Reading a nanobody's interface with CutA

A tryptophan in a loop of the bacterial cation tolerance protein CutA marked one side of the site studied here. The site also took in a neighbouring tyrosine, a loop offering backbone hydrogen bonds, and parts of two helices. The binder was a 126-residue nanobody, numbered sequentially along its chain.

Target sequence: MQKQPIWVLVNCNSDEEGEKIGRTVLKKHLGGCFDIFPRKLTEYFWPPKSGKIEKAGGCLLIIETLLDKYKEVTKEAKHFHSDQLPFIGYIQIHGVSNQYLKWLQGELK

Starting nanobody: QVQLVESGGGLVQPGGSLRLSCAASGSLSDFKNVGWYRQAPGKQRELVAHITRWGRTGYADSVKGRFTISRDNAKNTVYLQMNSLKPEDTAVYYCNEVVLGYGGHPDPSFGEDLSWGQGTQVTVSS

This is the structural model for those sequences.
């Protein structure tokens, strides 16, 4: 079965939160790379069913990994995240170079 | 098993300041988020400030700019610095864990199972 590269995305409430999650994922060899991007503006509906729009800040954490690691990455992200209902999801990457995929597979446990 | 104990309440004049302490009996890191609540006579308990395990803070609109929450992990203590106090700040103040729902905002639907301590009385004389 061919390994599926993915980007795992986590909306974090602070850089410290994103750094802890990303470093833990790398330390456990669940991902090959993480990046943190500042979130300039985020608005969303909260509390549930209120029609109210709230603002948030922090960072977007992106982890480069394979699909078969997604559940373990999510477990680590939820453990360290300050929210009870954080956004954690993934995007499938349809294609990468063979050399990149070989590197990524070699770094994961 | 880890308990949070409030202290530092008292009587203060309007415009005055007071600092509350919330001491953990064990490791403060056992809580994802900690905050200060208050309850005035005949009113529902309300969250006034919270701080995450990573230091991110949030405040109720009624106290923004006047109250500052902080934490000292080495002392296992969370503080609430209250400045420019008003008579409507009179209440029993409690510290407890805080459940954040999404985007770092409190979600009261996740916090209904909390156990409350004795609190500390803050009285702002008119």

All structures and binding effects below, however plausible, were computed and never measured. Each mutant was made from the best design so far and compared with it.

The prediction for K32→R + N33→S + L100→I was a large setback. In CDR1, K32 had hydrogen-bonded to the backbone of target K78 and H81, and N33 to that of S82. In CDR3, L100 had rested on target S82 and paired backbones with Q84. The mutant could not be placed reliably, so its new contacts were unknown.

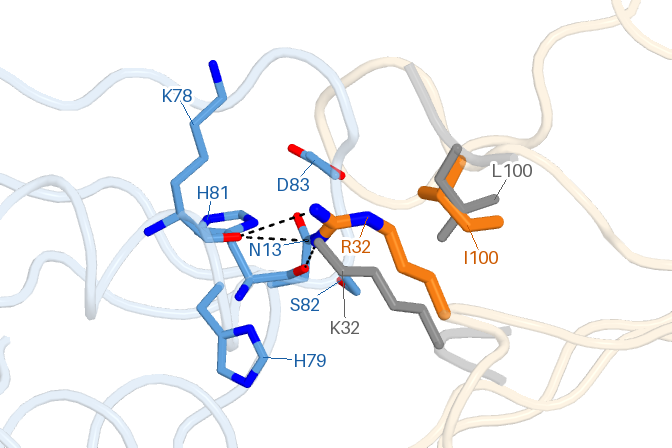
K32→R and L100→I near target K78, H81 and S82, with old side chains gray, new ones orange and target residues blue. Only one of the repeated predictions is pictured each time, with dashes for its possible hydrogen bonds; the text counts only contacts that most of the models share.

With L100→Y + D107→S, predicted engagement of the target was reduced. These CDR3 mutations put a bulky ring where leucine had met target S82 and shortened the side chain lying against target W46. No dependable pose showed which mattered.

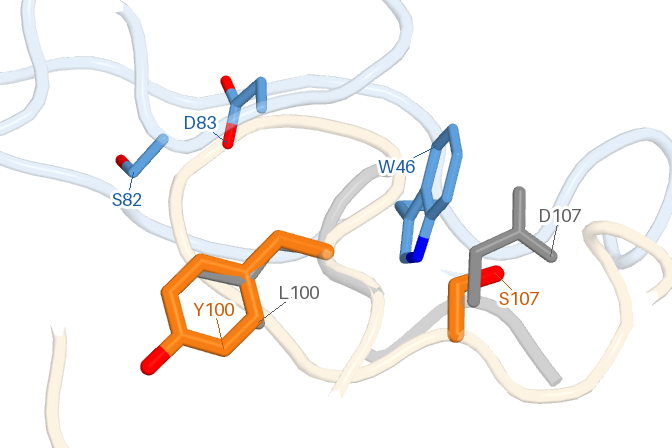
L100→Y and D107→S near target W46, S82 and D83.

For R53→I + G103→P + H105→Q, computed binding was much weaker. R53 in CDR2 had only grazed the target, but G103's backbone had bonded to target D83, and H105 had packed on Y44, W46 and E54. Proline restricts the backbone and cannot donate a hydrogen bond, a possible cost, though the mutant's position was unresolved.

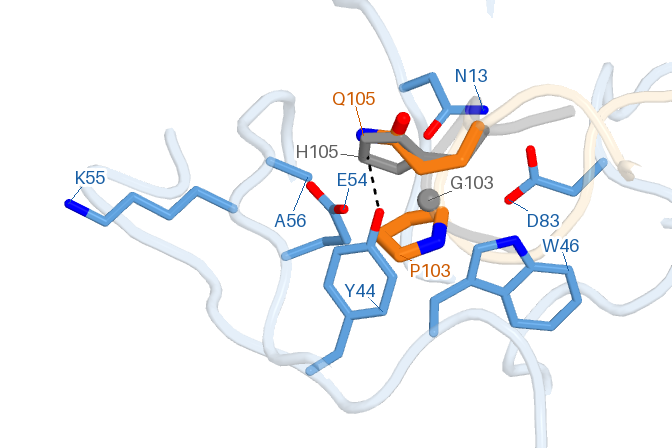
H105→Q and G103→P near target Y44, W46, E54 and D83.

Carrying N33→I + D107→P, the nanobody was predicted to be a weaker binder. Isoleucine lacked the amide with which N33 had bonded to target S82, and proline may have constrained the loop beside W46. No trustworthy complex emerged to separate these explanations.

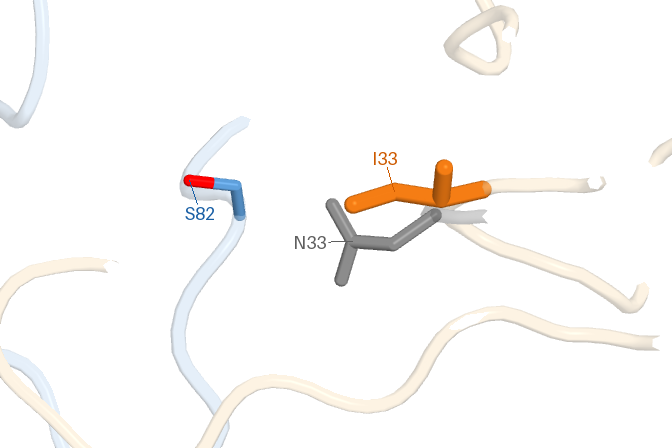
N33→I beside target S82.

The model suggested that G101→L + G104→T greatly hindered recognition. Both CDR3 glycines had bound through their backbones, G101 to target L85 and G104 to N13 and D83. Side chains might have crowded such close approaches, although the pose was too uncertain to tell.

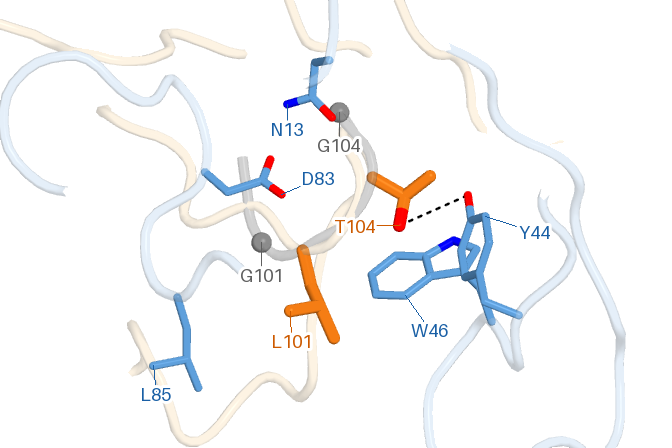
G101→L and G104→T near target N13, D83 and L85.

The expected effect of G101→E + H105→E was far weaker binding. Again the glycine paired with target L85 gained a side chain, and an acid replaced the histidine beside target E54. Repulsion was plausible, but no reliable placement supported it.

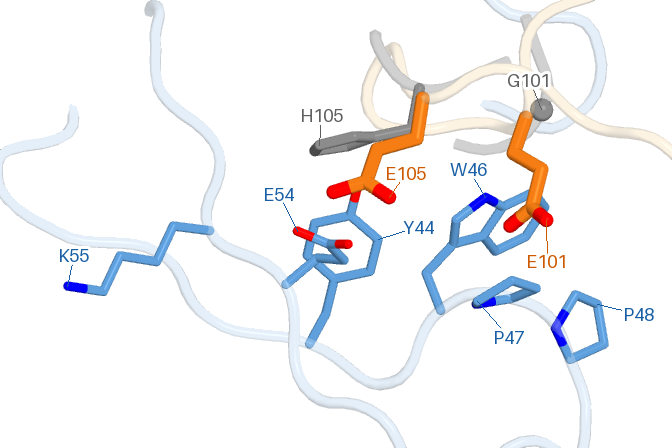
H105→E and G101→E, laid onto the earlier design's pose, near target Y44, W46 and E54.

In the prediction, F110→M was a neutral change. The CDR3 phenylalanine had packed on target Q84, whereas methionine made no lasting contact, so that packing seemed dispensable.

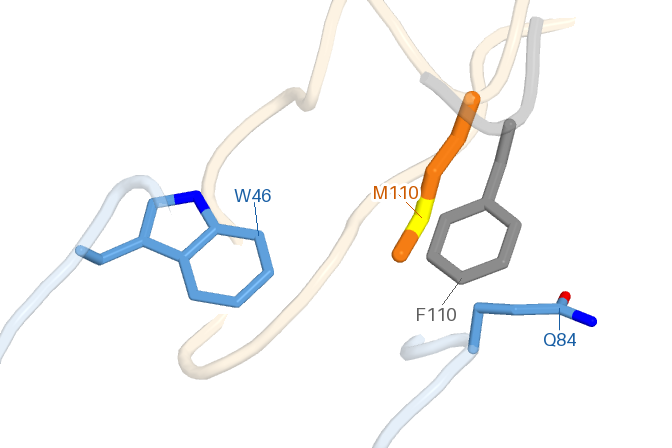
F110→M near target W46 and Q84.

Modelled engagement fell with R53→N + L100→I + G103→N. These altered the marginal contact with target H79 and F80, the leucine on S82, and the glycine bonded to D83. Without a credible pose, the loss went unexplained. None of the mutations up to this point was kept.

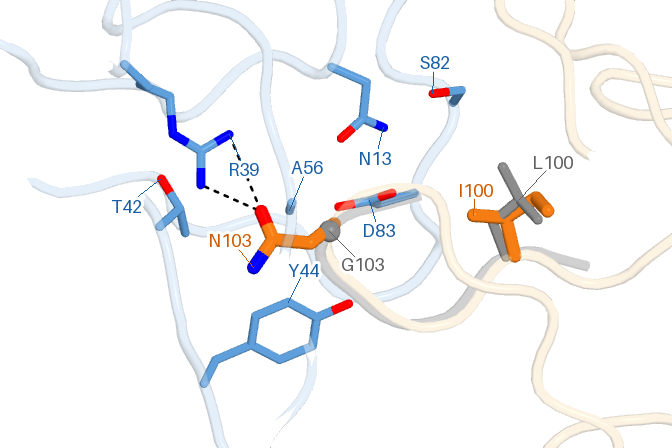
G103→N and L100→I near target N13, S82 and D83.

For G103→R, predicted binding was stronger. Arginine preserved the backbone bond to target D83 and added packing on N11 and Y44. Its long side chain apparently covered enough surface to offset the like charge of nearby target R39. It also came at a price for binder Y102, which lost its backbone bond to target Y44 and its packing on P86 and F87. This mutant became the best design so far.

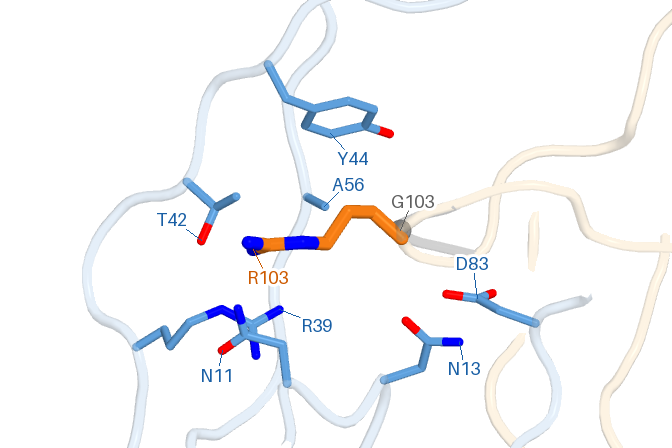
G103→R near target N11, R39, Y44 and D83.

Carrying W54→Y + R56→K, the nanobody was expected to bind more strongly. In CDR2, tyrosine retained tryptophan's packing on target E17, K20 and F80 and its bond to the F80 backbone, and it also reached E16. Lysine bonded to the target N13 backbone as arginine had. A ring with a polar tip may have suited this charged helical surface, but neither mutation was tested alone. Both were kept.

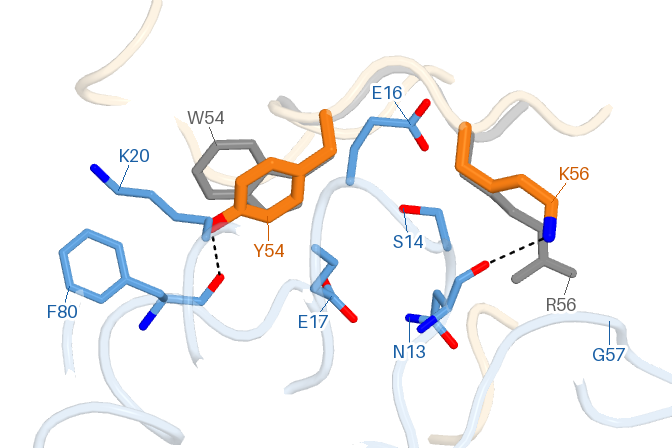
W54→Y and R56→K near target N13, E16, E17, K20 and F80.

The model suggested that T52→D + H105→K + D107→W enhanced recognition. In CDR2, aspartate added a hydrogen bond to threonine's packing on target S82, despite lying near the acidic E17. Histidine had by then been packing on target W46 and E54; lysine did so too, reached Y44 and formed a salt bridge with E54. Tryptophan lay against target W46 and L85, where D107 had been making only faint contact with W46.

Elsewhere, binder K32, P106 and P108 gained contacts with target H79, W46 and P48 respectively, while binder Y54 lost its packing on F80. Charge pairing and nonpolar burial were both plausible contributors, and the three mutations were carried forward together.

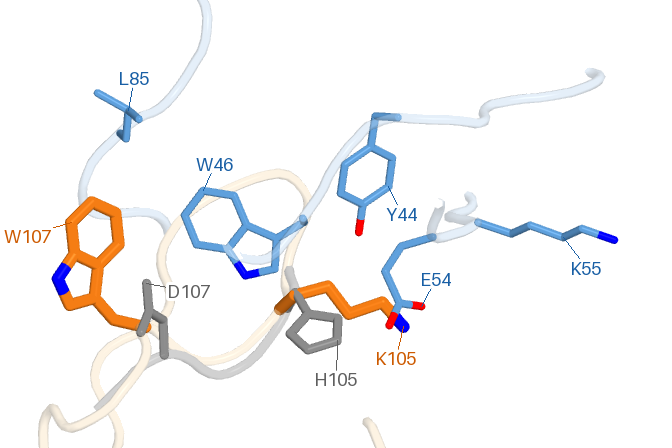
H105→K and D107→W near target Y44, W46, E54 and L85.

The computed effect of R103→G + K105→F was binding neither stronger nor weaker. Glycine gave up the packing on target N11 and Y44, and phenylalanine stayed on W46 and E54 without the salt bridge. Binder Y102 regained its bond to target Y44 and its packing on P86 and F87, perhaps in compensation. The best design so far stood.

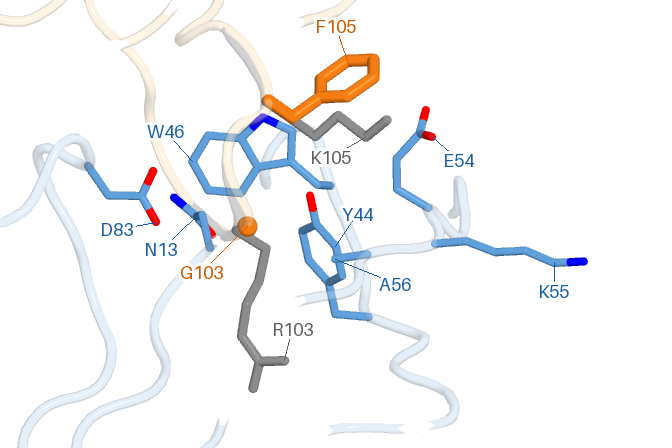
R103→G and K105→F near target Y44, W46, E54 and D83.

The prediction for D52→T + R53→I + R103→Y was a setback. Threonine lost the hydrogen bond to target S82, isoleucine lost arginine's slight touch on H79 and F80, and binder K105 left target Y44. Yet Y103 bonded to target N11 and spread over R39, T42, Y44 and A56. Broader contact at one position did not guarantee a better design.

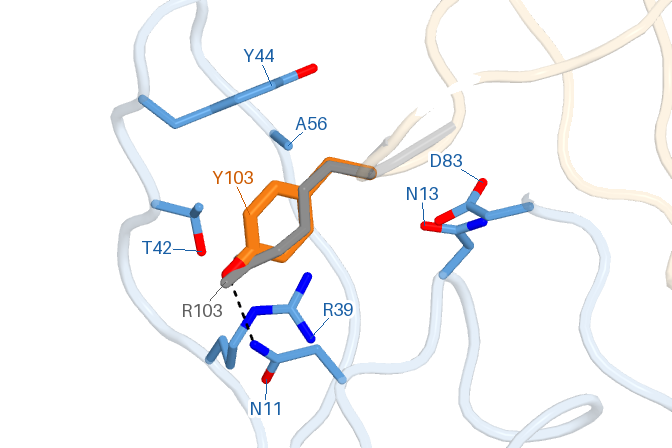
R103→Y near target N11, R39, T42, Y44 and A56.

With D52→N + V99→A + G104→T, predicted engagement was sharply reduced. Asparagine kept the bond to target S82, and position 99 in CDR3 only brushed Q84 before and after. Threonine packed on target N13 but lost glycine's backbone bond to it, while binder L100 lost its packing on target S82 and binder K32 its bond to H79. Both mutants containing G104→T fared very poorly, suggesting without proving a need for glycine.

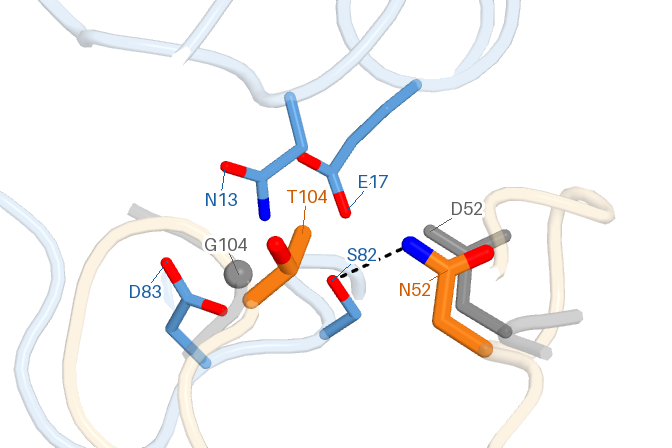
D52→N and G104→T near target N13, E17, S82 and D83.

For Y102→P + R103→Y, computed binding was on par with the best design so far. Proline kept the packing on target Y44 and W46, added L85 and bonded to Y44 through its backbone. Y103 again spread from target N11 to A56. However, binder G101 lost its backbone pairing with target Q84 and L85, and D52 its bond to S82. Gains and losses may have cancelled, and the pair was not kept.

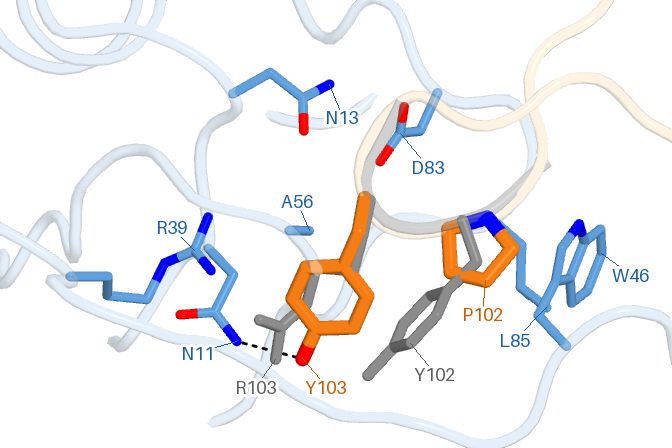
R103→Y and Y102→P near target N11, R39, W46, A56 and L85.

Carrying Y54→T + G101→M + Y102→F, the nanobody was predicted to be a much weaker binder. It lacked the ring on target E16, E17 and K20, the glycine paired with Q84 and L85, and the hydroxyl of the ring beside Y44 and W46. Its placement was uncertain, but every replacement of G101 had now accompanied a large predicted loss.

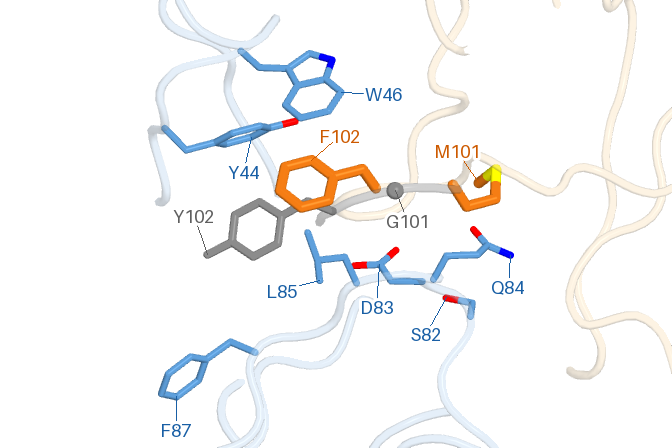
Y102→F and G101→M near target Y44, W46, Q84 and L85.

The model suggested that Y54→V + P106→G hindered recognition. Valine packed on target E16, E17, K20 and F80 but could not bond to the F80 backbone. Glycine kept proline's backbone bond to target W46, though it may have loosened CDR3. Binder D52 also left target S82, and a new salt bridge from binder K56 to target E16 did not rescue the mutant.

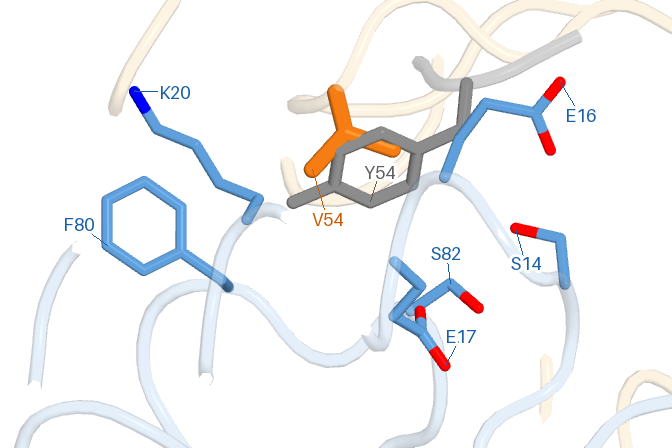
Y54→V near target E16, E17, K20 and F80.

The expected effect of K32→Q + Y54→F + Y102→D was weaker binding. Glutamine lost lysine's bonds to the backbone of target K78, H79 and H81. Phenylalanine kept tyrosine's packing but, lacking a hydroxyl, lost the bond to target F80. Aspartate still packed on target Y44 and W46 and gained a backbone bond to Y44, but brought negative charge near D83. Any of these could have contributed.

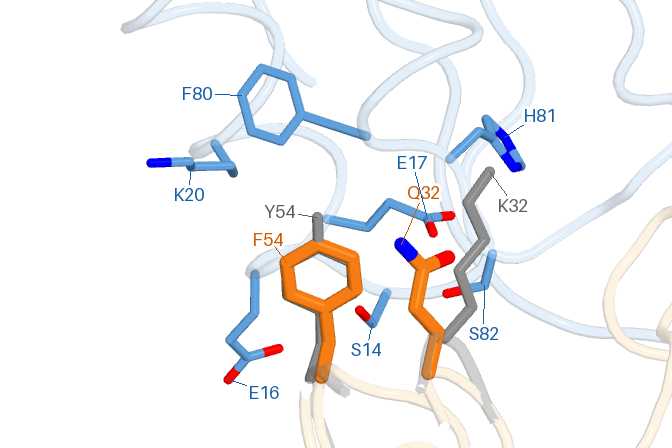
Y54→F and K32→Q near target E16, E17, K20, F80 and H81.

The best design overall carried T52→D + W54→Y + R56→K + G103→R + H105→K + D107→W. It was predicted to bind far better than the start, with moderate confidence in the modelled interface.

Final nanobody: QVQLVESGGGLVQPGGSLRLSCAASGSLSDFKNVGWYRQAPGKQRELVAHIDRYGKTGYADSVKGRFTISRDNAKNTVYLQMNSLKPEDTAVYYCNEVVLGYRGKPWPSFGEDLSWGQGTQVTVSS

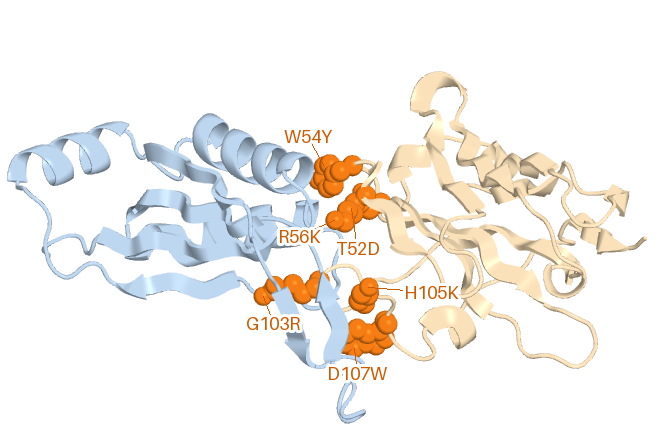
The whole final complex, with the target pale blue, the binder pale orange and side chains that differ from the start as orange spheres.

The predictions favored a binder that satisfied the target's backbone from K78 to L85, using K32, N33, a hydrogen-bonding aromatic at 54 and the backbone of 100 to 104. Binder L100 and D52 met target S82, and K56 bonded to N13. At binder position 103, arginine reaching target N11 and Y44 gave the only gain traceable to a single mutation. Around target W46, the favored combination was tyrosine or possibly proline at 102, lysine at 105 facing target E54, proline at 106 and tryptophan at 107, although the lysine was not indispensable.

The predictions argued against side chains at binder positions 101 and 104, proline at 103, loss of the donor at 32 or 54, and acids at 102 or 105 near target D83 and E54. These cautions came from combined mutations and remained inferences.